Mutations in a minibinder against the BACK domain of galectin-3-binding protein

The starting design was an 88-residue minibinder with four helices, modelled against a largely helical face of the BACK domain of rat galectin-3-binding protein.

Target sequence: PLELYEYAQATGDSVLEDLCVQFLAWNFEPLTQAEAWLSVPNALIQALLPKSELAVSSELDLLKAVDQWSTATGASHGDVERLVEQIRFPMMLPQELFELQ

Starting design: NQILDYFLDIKNNGSKDERRAYRPFDKADSKAGKVYKAHKRGKSKLSEAQSKRKMKRILRKAYRKMRKILKGKGLLFLVLVEKVIANV

In silico complex, binder last:
């Protein structure tokens, strides 16, 4: 599936590219557990994270997968910022953090 | 809250450098929390804006220490701390 995505991107086949992204979103959890996850291109992970079809067991697992990916690929600060912006947080985090005391 | 869960996971299961970086973050969170609570309880002379500025200053100081400890690693941890600071 990653091989097919890379082929679609190299040939400019946007329809095939979109189908690959949808398939990988539906199969996100096994993708993040595969060795190939650590070499997923930045363009692909940026396309995956906003998908509503993204199949994750928990949002913590999503953050851990992003952490593993960014460490392995040496992602830039900006790339990680863009990924974090795709994750919709229930915000007011400082208030939640401080009120627990 | 997935960001809080992530921070707790770093505390408990993080790499050596991540756990070391957690210490200044934890101290800053405690200090900023005191500023927050004093204002909310009416026990502070600071306005809301002044309280937020003081809280951000406390957290930014910790952020700089964390970056030094992490040595270019822990990028997601740092990005999430930045997000916390921005939403103070």
């Amino acid at each position: 599936p990653l091989e097919l995505y890379e082929y679609a991107q190299a040939t400019g086949d946007s329809v095939l590219e979109d189908l690959c992204v949808q398939f990988l979103a539906w199969n996100f959890e096994p993708l993040t557990q595969a060795e190939a996850w650590l070499s997923v291109p930045n363009a692909l992970i940026q396309a995956l994270l906003p998908k509503s079809e993204l199949a994750v067991s928990s949002e913590l697992d999503l953050l851990k997968a992003v952490d593993q990916w960014s460490t392995a690929t040496g992602a830039s600060h900006g790339d990680v910022e863009r990924l974090v912006e795709q994750i919709r947080f229930p915000m007011m985090l400082p208030q939640e953090l401080f009120e627990l005391q | 809250n997935q960001i809080l869960d992530y921070f707790l996971d770093i505390k408990n299961n993080g790499s050596k450098d991540e756990r070391r970086a957690y210490r200044p973050f934890d101290k800053a969170d405690s200090k900023a929390g005191k500023v927050y609570k004093a204002h909310k309880r009416g026990k502070s002379k600071l306005s809301e804006a002044q309280s937020k500025r003081k809280m951000k200053r406390i957290l930014r100081k910790a952020y700089r220490k964390m970056r030094k400890i992490l040595k270019g690693k822990g990028l997601l941890f740092l990005v999430l701390v930045e997000k916390v600071i921005a939403n103070v």

Binder helix 1 lay against target L60, L63 and F89, with polar links to target K64 and D67. Helix 2 and part of helix 3 met target F98, while helix 4 ran across target L63, H77, V80 and V84 toward target P94. Structures and outcomes were all computed: each effect was judged from how a structure prediction model rated the interface, and nothing was measured in a laboratory.

Each variant was made from the best design so far, called the baseline, and compared with it. Residues belong to the binder unless marked as the target's.

(1) L76H, in helix 4, lowered predicted affinity. L76 had rested against target L63, V66 and D67, and with histidine the binder could not be placed reliably. A polar ring probably suited this mostly aliphatic patch poorly.

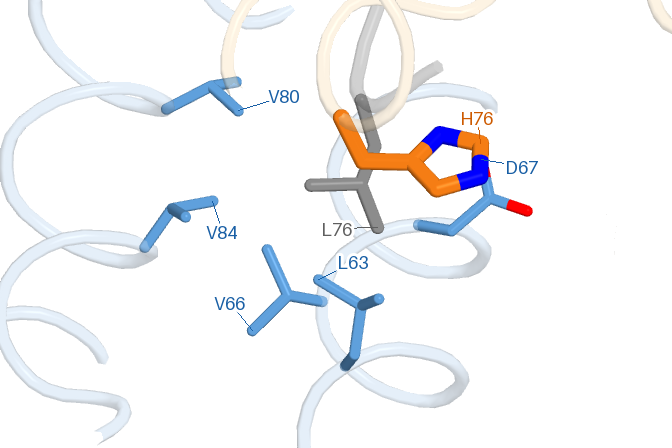
L76H beside target L63, V66 and D67, with the old side chain gray, the new one orange and target residues blue. Each close-up shows one of several predicted models, with close polar atoms joined by dashes; only those that persist from model to model count as bonds in the text.

(2) Y6L in helix 1, with G33I in helix 2, came out far behind in the prediction. Y6 had covered target L60 and L63 and hydrogen-bonded to target D67, while G33 had grazed target F98. No dependable binding arrangement emerged. Loss of the tyrosine hydroxyl or crowding at position 33 could have been responsible.

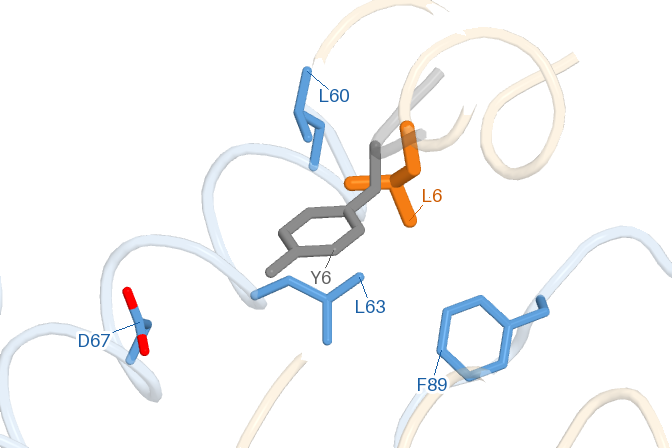
Y6L with target L60, L63, D67 and F89.

(3) E82D, in helix 4, was predicted to bind more weakly. E82 had hydrogen-bonded to target H77 despite lying near the negative charge of target E81. Aspartate, one methylene shorter, apparently kept the repulsion while falling short of the histidine.

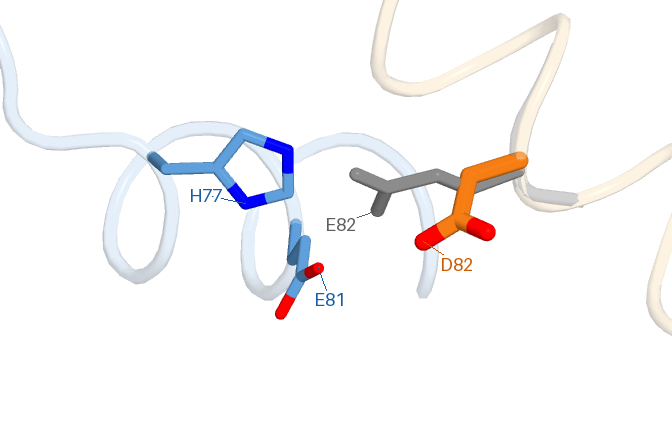
E82D with target H77 and E81.

(4) D29L, in helix 2, raised predicted affinity and became the baseline. Leucine kept the aspartate's contacts with target L97 and F98 and added target Q101, probably sparing the cost of burying a charge against nonpolar groups. Elsewhere, K40 gained a salt bridge to target E99, L76 reached target V80, and binder V84 met target P94.

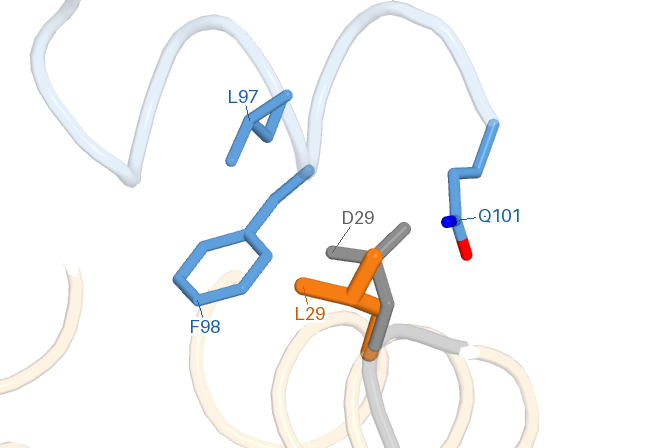
D29L with target L97, F98 and Q101.

(5) L75K, in helix 4, left predicted affinity about the same and was not kept. Leucine had lain against target H77 and V80; lysine instead contacted target A75 and S76, hydrogen-bonding to the backbone of the former. The new contacts seemed to compensate for the old.

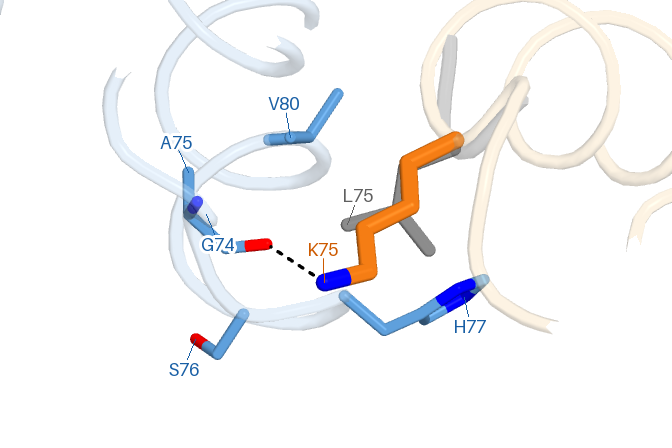
L75K with target A75, S76, H77 and V80.

(6) K83R, also in helix 4, came out roughly level in the prediction, so the baseline stood. Lysine had only brushed target V84 and E85. Arginine settled against target F89, but binder V84 lost target P94, possibly cancelling any benefit.

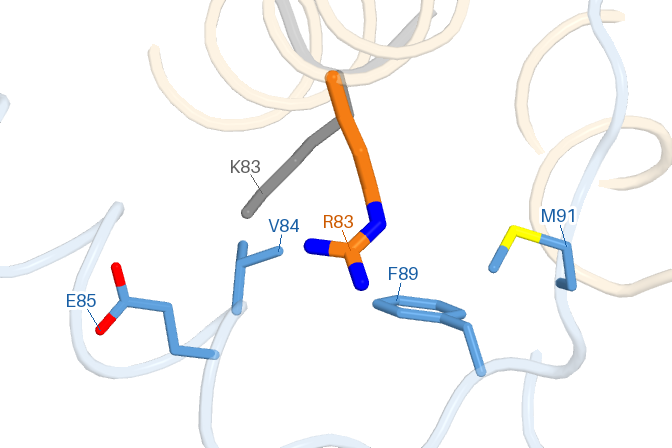
K83R with target V84, E85 and F89.

(7) With E82L, predicted affinity fell sharply. Leucine removed the like charge near target E81 but could not hydrogen-bond to target H77, and the binder's placement became uncertain. The polar interaction appeared to matter more than relief from repulsion.

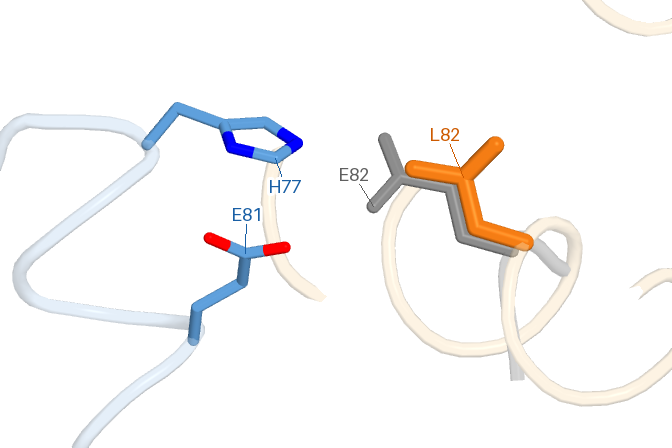
E82L overlaid on the baseline's pose, with target H77 and E81.

(8) I3Q, in helix 1, was predicted to bind more tightly and was carried forward with D29L. Isoleucine had leaned on target F89. Glutamine lay along target M91 and M92 and hydrogen-bonded to the latter's backbone. Loops often leave backbone groups unpaired, which may explain why an amide suited this site.

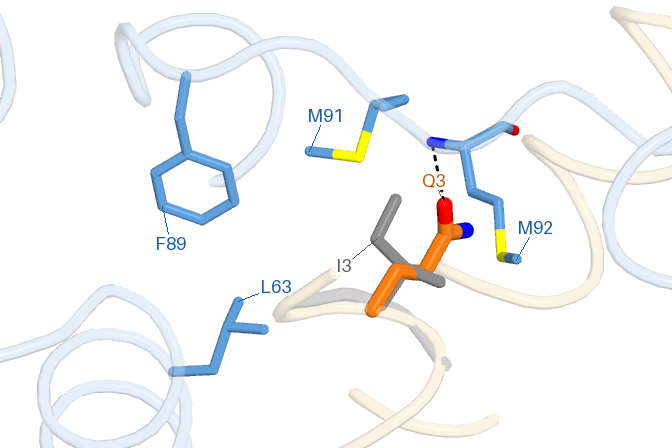
I3Q with target F89, M91 and M92.

(9) V79W, in helix 4, came out behind in the prediction. Valine had fitted among target H77, V80, E81 and V84, whereas tryptophan kept only target E81 and V84. Although Q2 and L80 gained contacts, Y6 lost target L63 and its bond to target D67, and L76 lost target V80. The bulky ring probably disturbed the seating of both helices.

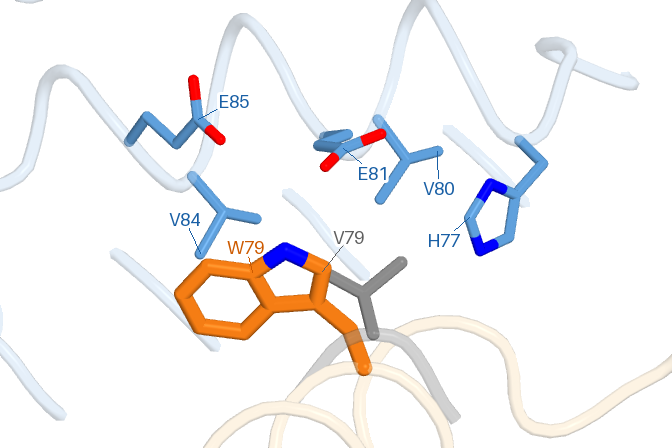
V79W with target H77, V80, E81 and V84.

(10) N1G at the amino terminus, with M55Q in helix 3, raised predicted affinity, and both entered the baseline. Position 1 gave up its contact with target M92, and position 55 largely withdrew from target F98. Meanwhile L4, L76 and L80 gained packing against target L97, V66 and V84, respectively. The benefit may have come from this wider settling, but could not be assigned to either mutation.

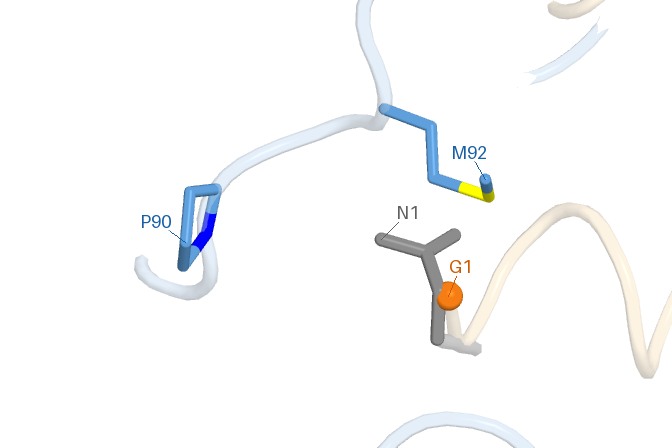
N1G with target P90 and M92.

(11) The variant combining D26E in helix 2 with E82D was predicted to bind more weakly. Position 26 remained at the fringe of target Q101, while position 82 lost its hydrogen bond to target H77. Y63 bonded to that histidine instead, but Q3 and L76 lost some packing. The result agreed with E82D alone and left the effect of D26E unresolved.

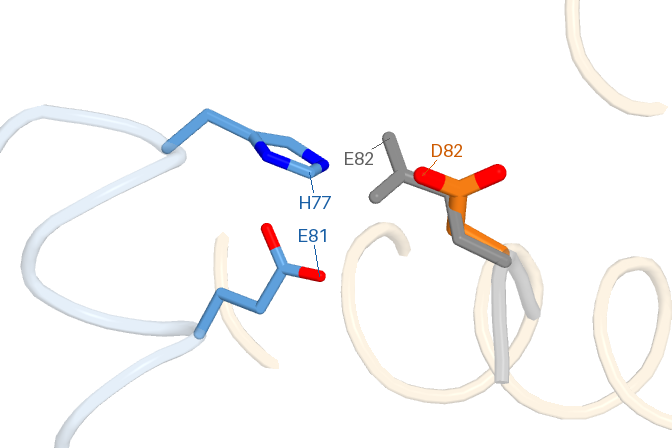
E82D beside target H77 and E81.

(12) I10G, in helix 1, lowered predicted affinity. Neither residue held a stable contact with the target, so direct contacts did not explain the result. Glycine may have loosened the helix or its support within the binder, consistent with L4 losing target L97.

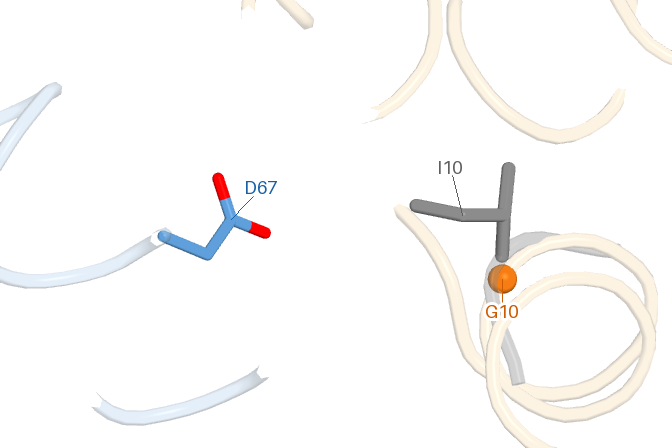
I10G with target D67.

(13) L29G in helix 2, with V84R in helix 4, came out far behind in the prediction. L29 had pressed against target F98, and binder V84 against target P94 and L97; both replacements merely skimmed target F98. The binder shifted, and Q3 lost its backbone bond to target M92. Removing a nonpolar side chain and bringing charge to a nonpolar patch were both plausible causes.

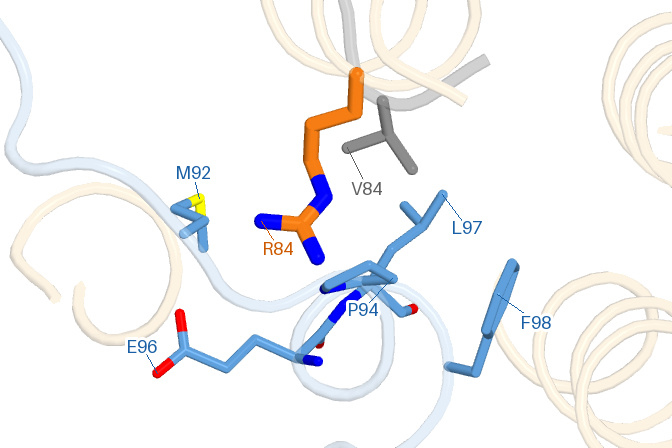
V84R with target P94, L97 and F98.

(14) With Q2H in helix 1 and G33K in helix 2, predicted affinity fell steeply. Position 2 exchanged target F89 for target P90 and added a hydrogen bond to target E59, while K33 extended onto target F98 and Q101. However, Q3 lost its bond to target M92, Y36 lost target E99, and L80 lost target V84. The local gains apparently came at the expense of the overall fit.

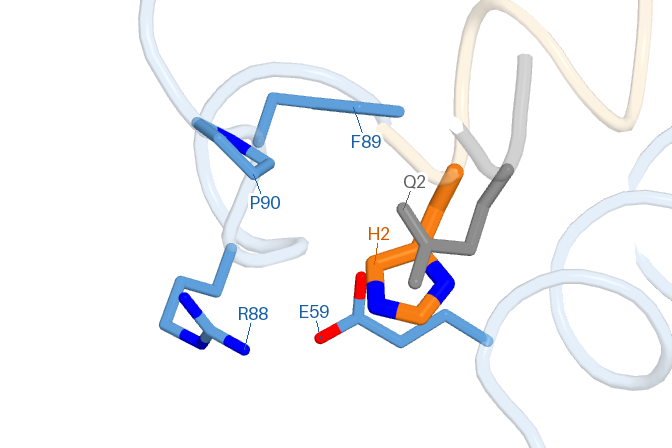
Q2H with target E59, F89 and P90.

(15) The variant carrying F7L in helix 1 and L80M in helix 4 was predicted to bind much more weakly. Position 7 lost a marginal contact with target L97, and position 80 moved from target L63 and V84 to target F89. Y6 also lost its bond to target D67. Both mutations preserved hydrophobicity, suggesting that shape mattered at one or both sites.

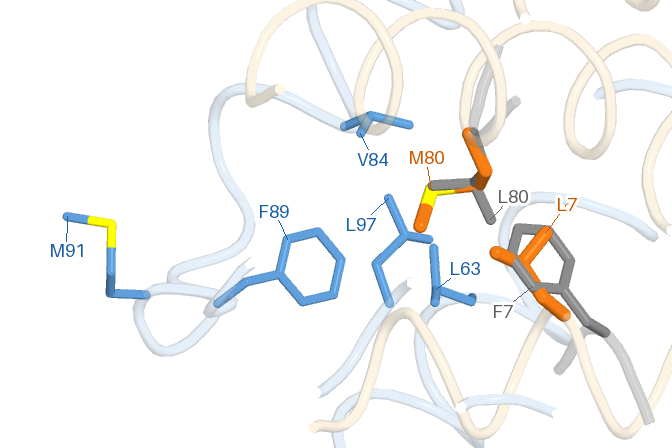
L80M and F7L with target L63, V84, F89 and L97.

(16) E82N lowered predicted affinity. Asparagine removed the charge near target E81 but scarcely reached target H77, and the hydrogen bond disappeared. Together with aspartate and leucine, it suggested that position 82 needed both length and a hydrogen-bonding tip.

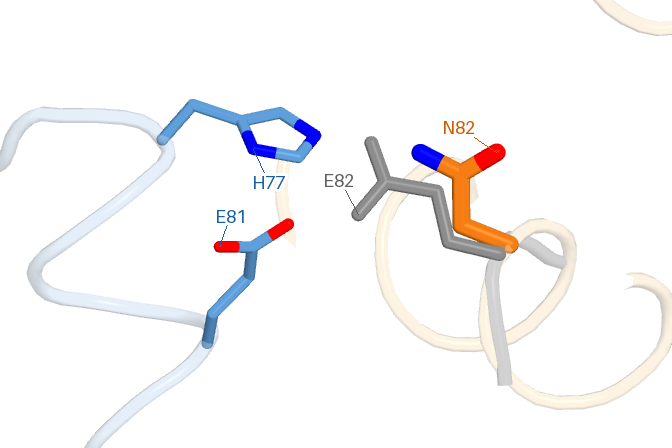
E82N with target H77 and E81.

(17) Q3Y with V79Q came out behind in the prediction. Y3 contacted target L63 and M91 and bonded through its own backbone to target E59, but the bond to target M92 was gone. Q79, like tryptophan earlier, lost the valine's contacts with target H77 and V80. Either loss could have contributed.

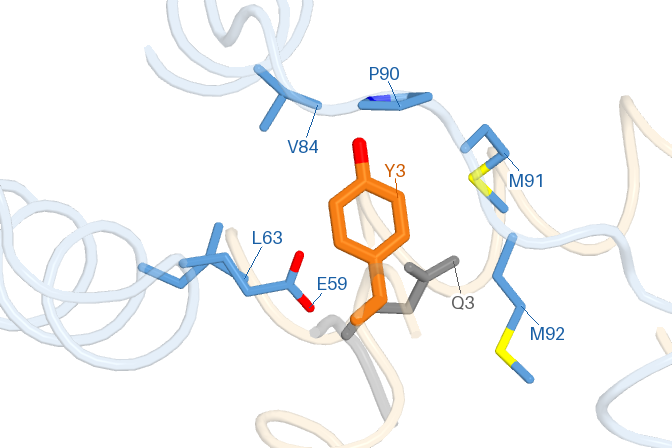
Q3Y with target E59, L63, M91 and M92.

(18) L76A was predicted to bind more weakly. Alanine stayed against target D67 and bonded to it through the binder backbone, but no longer reached target L63 or V66. Y6 also lost its bond to target D67. Taken with L76H, this suggested a need for a sizeable nonpolar side chain.

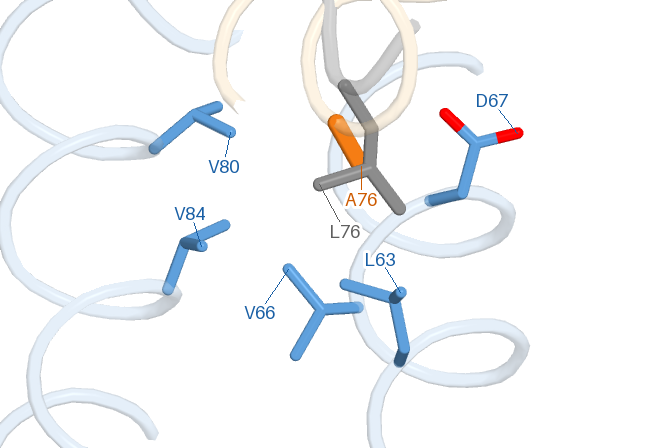
L76A with target L63, V66 and D67.

The best design overall was variant 10, carrying N1G, I3Q, D29L and M55Q. It came out far ahead of the start in the prediction, with a confidently modelled interface.

Final design: GQQLDYFLDIKNNGSKDERRAYRPFDKALSKAGKVYKAHKRGKSKLSEAQSKRKQKRILRKAYRKMRKILKGKGLLFLVLVEKVIANV

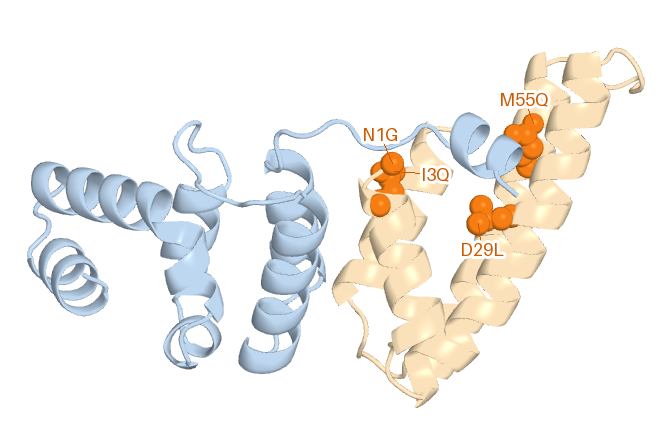
The final complex, with the target pale blue, the binder pale orange and side chains that differ from the start as orange spheres.

Against this target, the predictions favored aliphatic side chains of fitting size along helix 4: L76 against target L63 and V66, and compact V79 among target H77, V80 and V84. L80 and binder V84 extended this surface, although they were only mutated in pairs. Around target F98, leucine was preferred to aspartate at position 29, alongside packing from A32, Y36 and L59.

The predictions also favored polar side chains long enough to reach specific partners: Q3 to the backbone of target M92, E82 to target H77 and, on less direct evidence, Y6 to target D67. Salt bridges from D9 to target K64 and K40 to target E99 were present but untested. Position 75 tolerated lysine, and position 83 arginine.

The predictions disfavored a small or polar residue at 76, a bulky ring at 79, a shorter or nonpolar residue at 82, and glycine at 10. Both variants that enlarged G33 fared very poorly, though each carried another mutation. New local contacts generally brought no predicted gain when the hydrogen bonds of Q3 or Y6 were lost.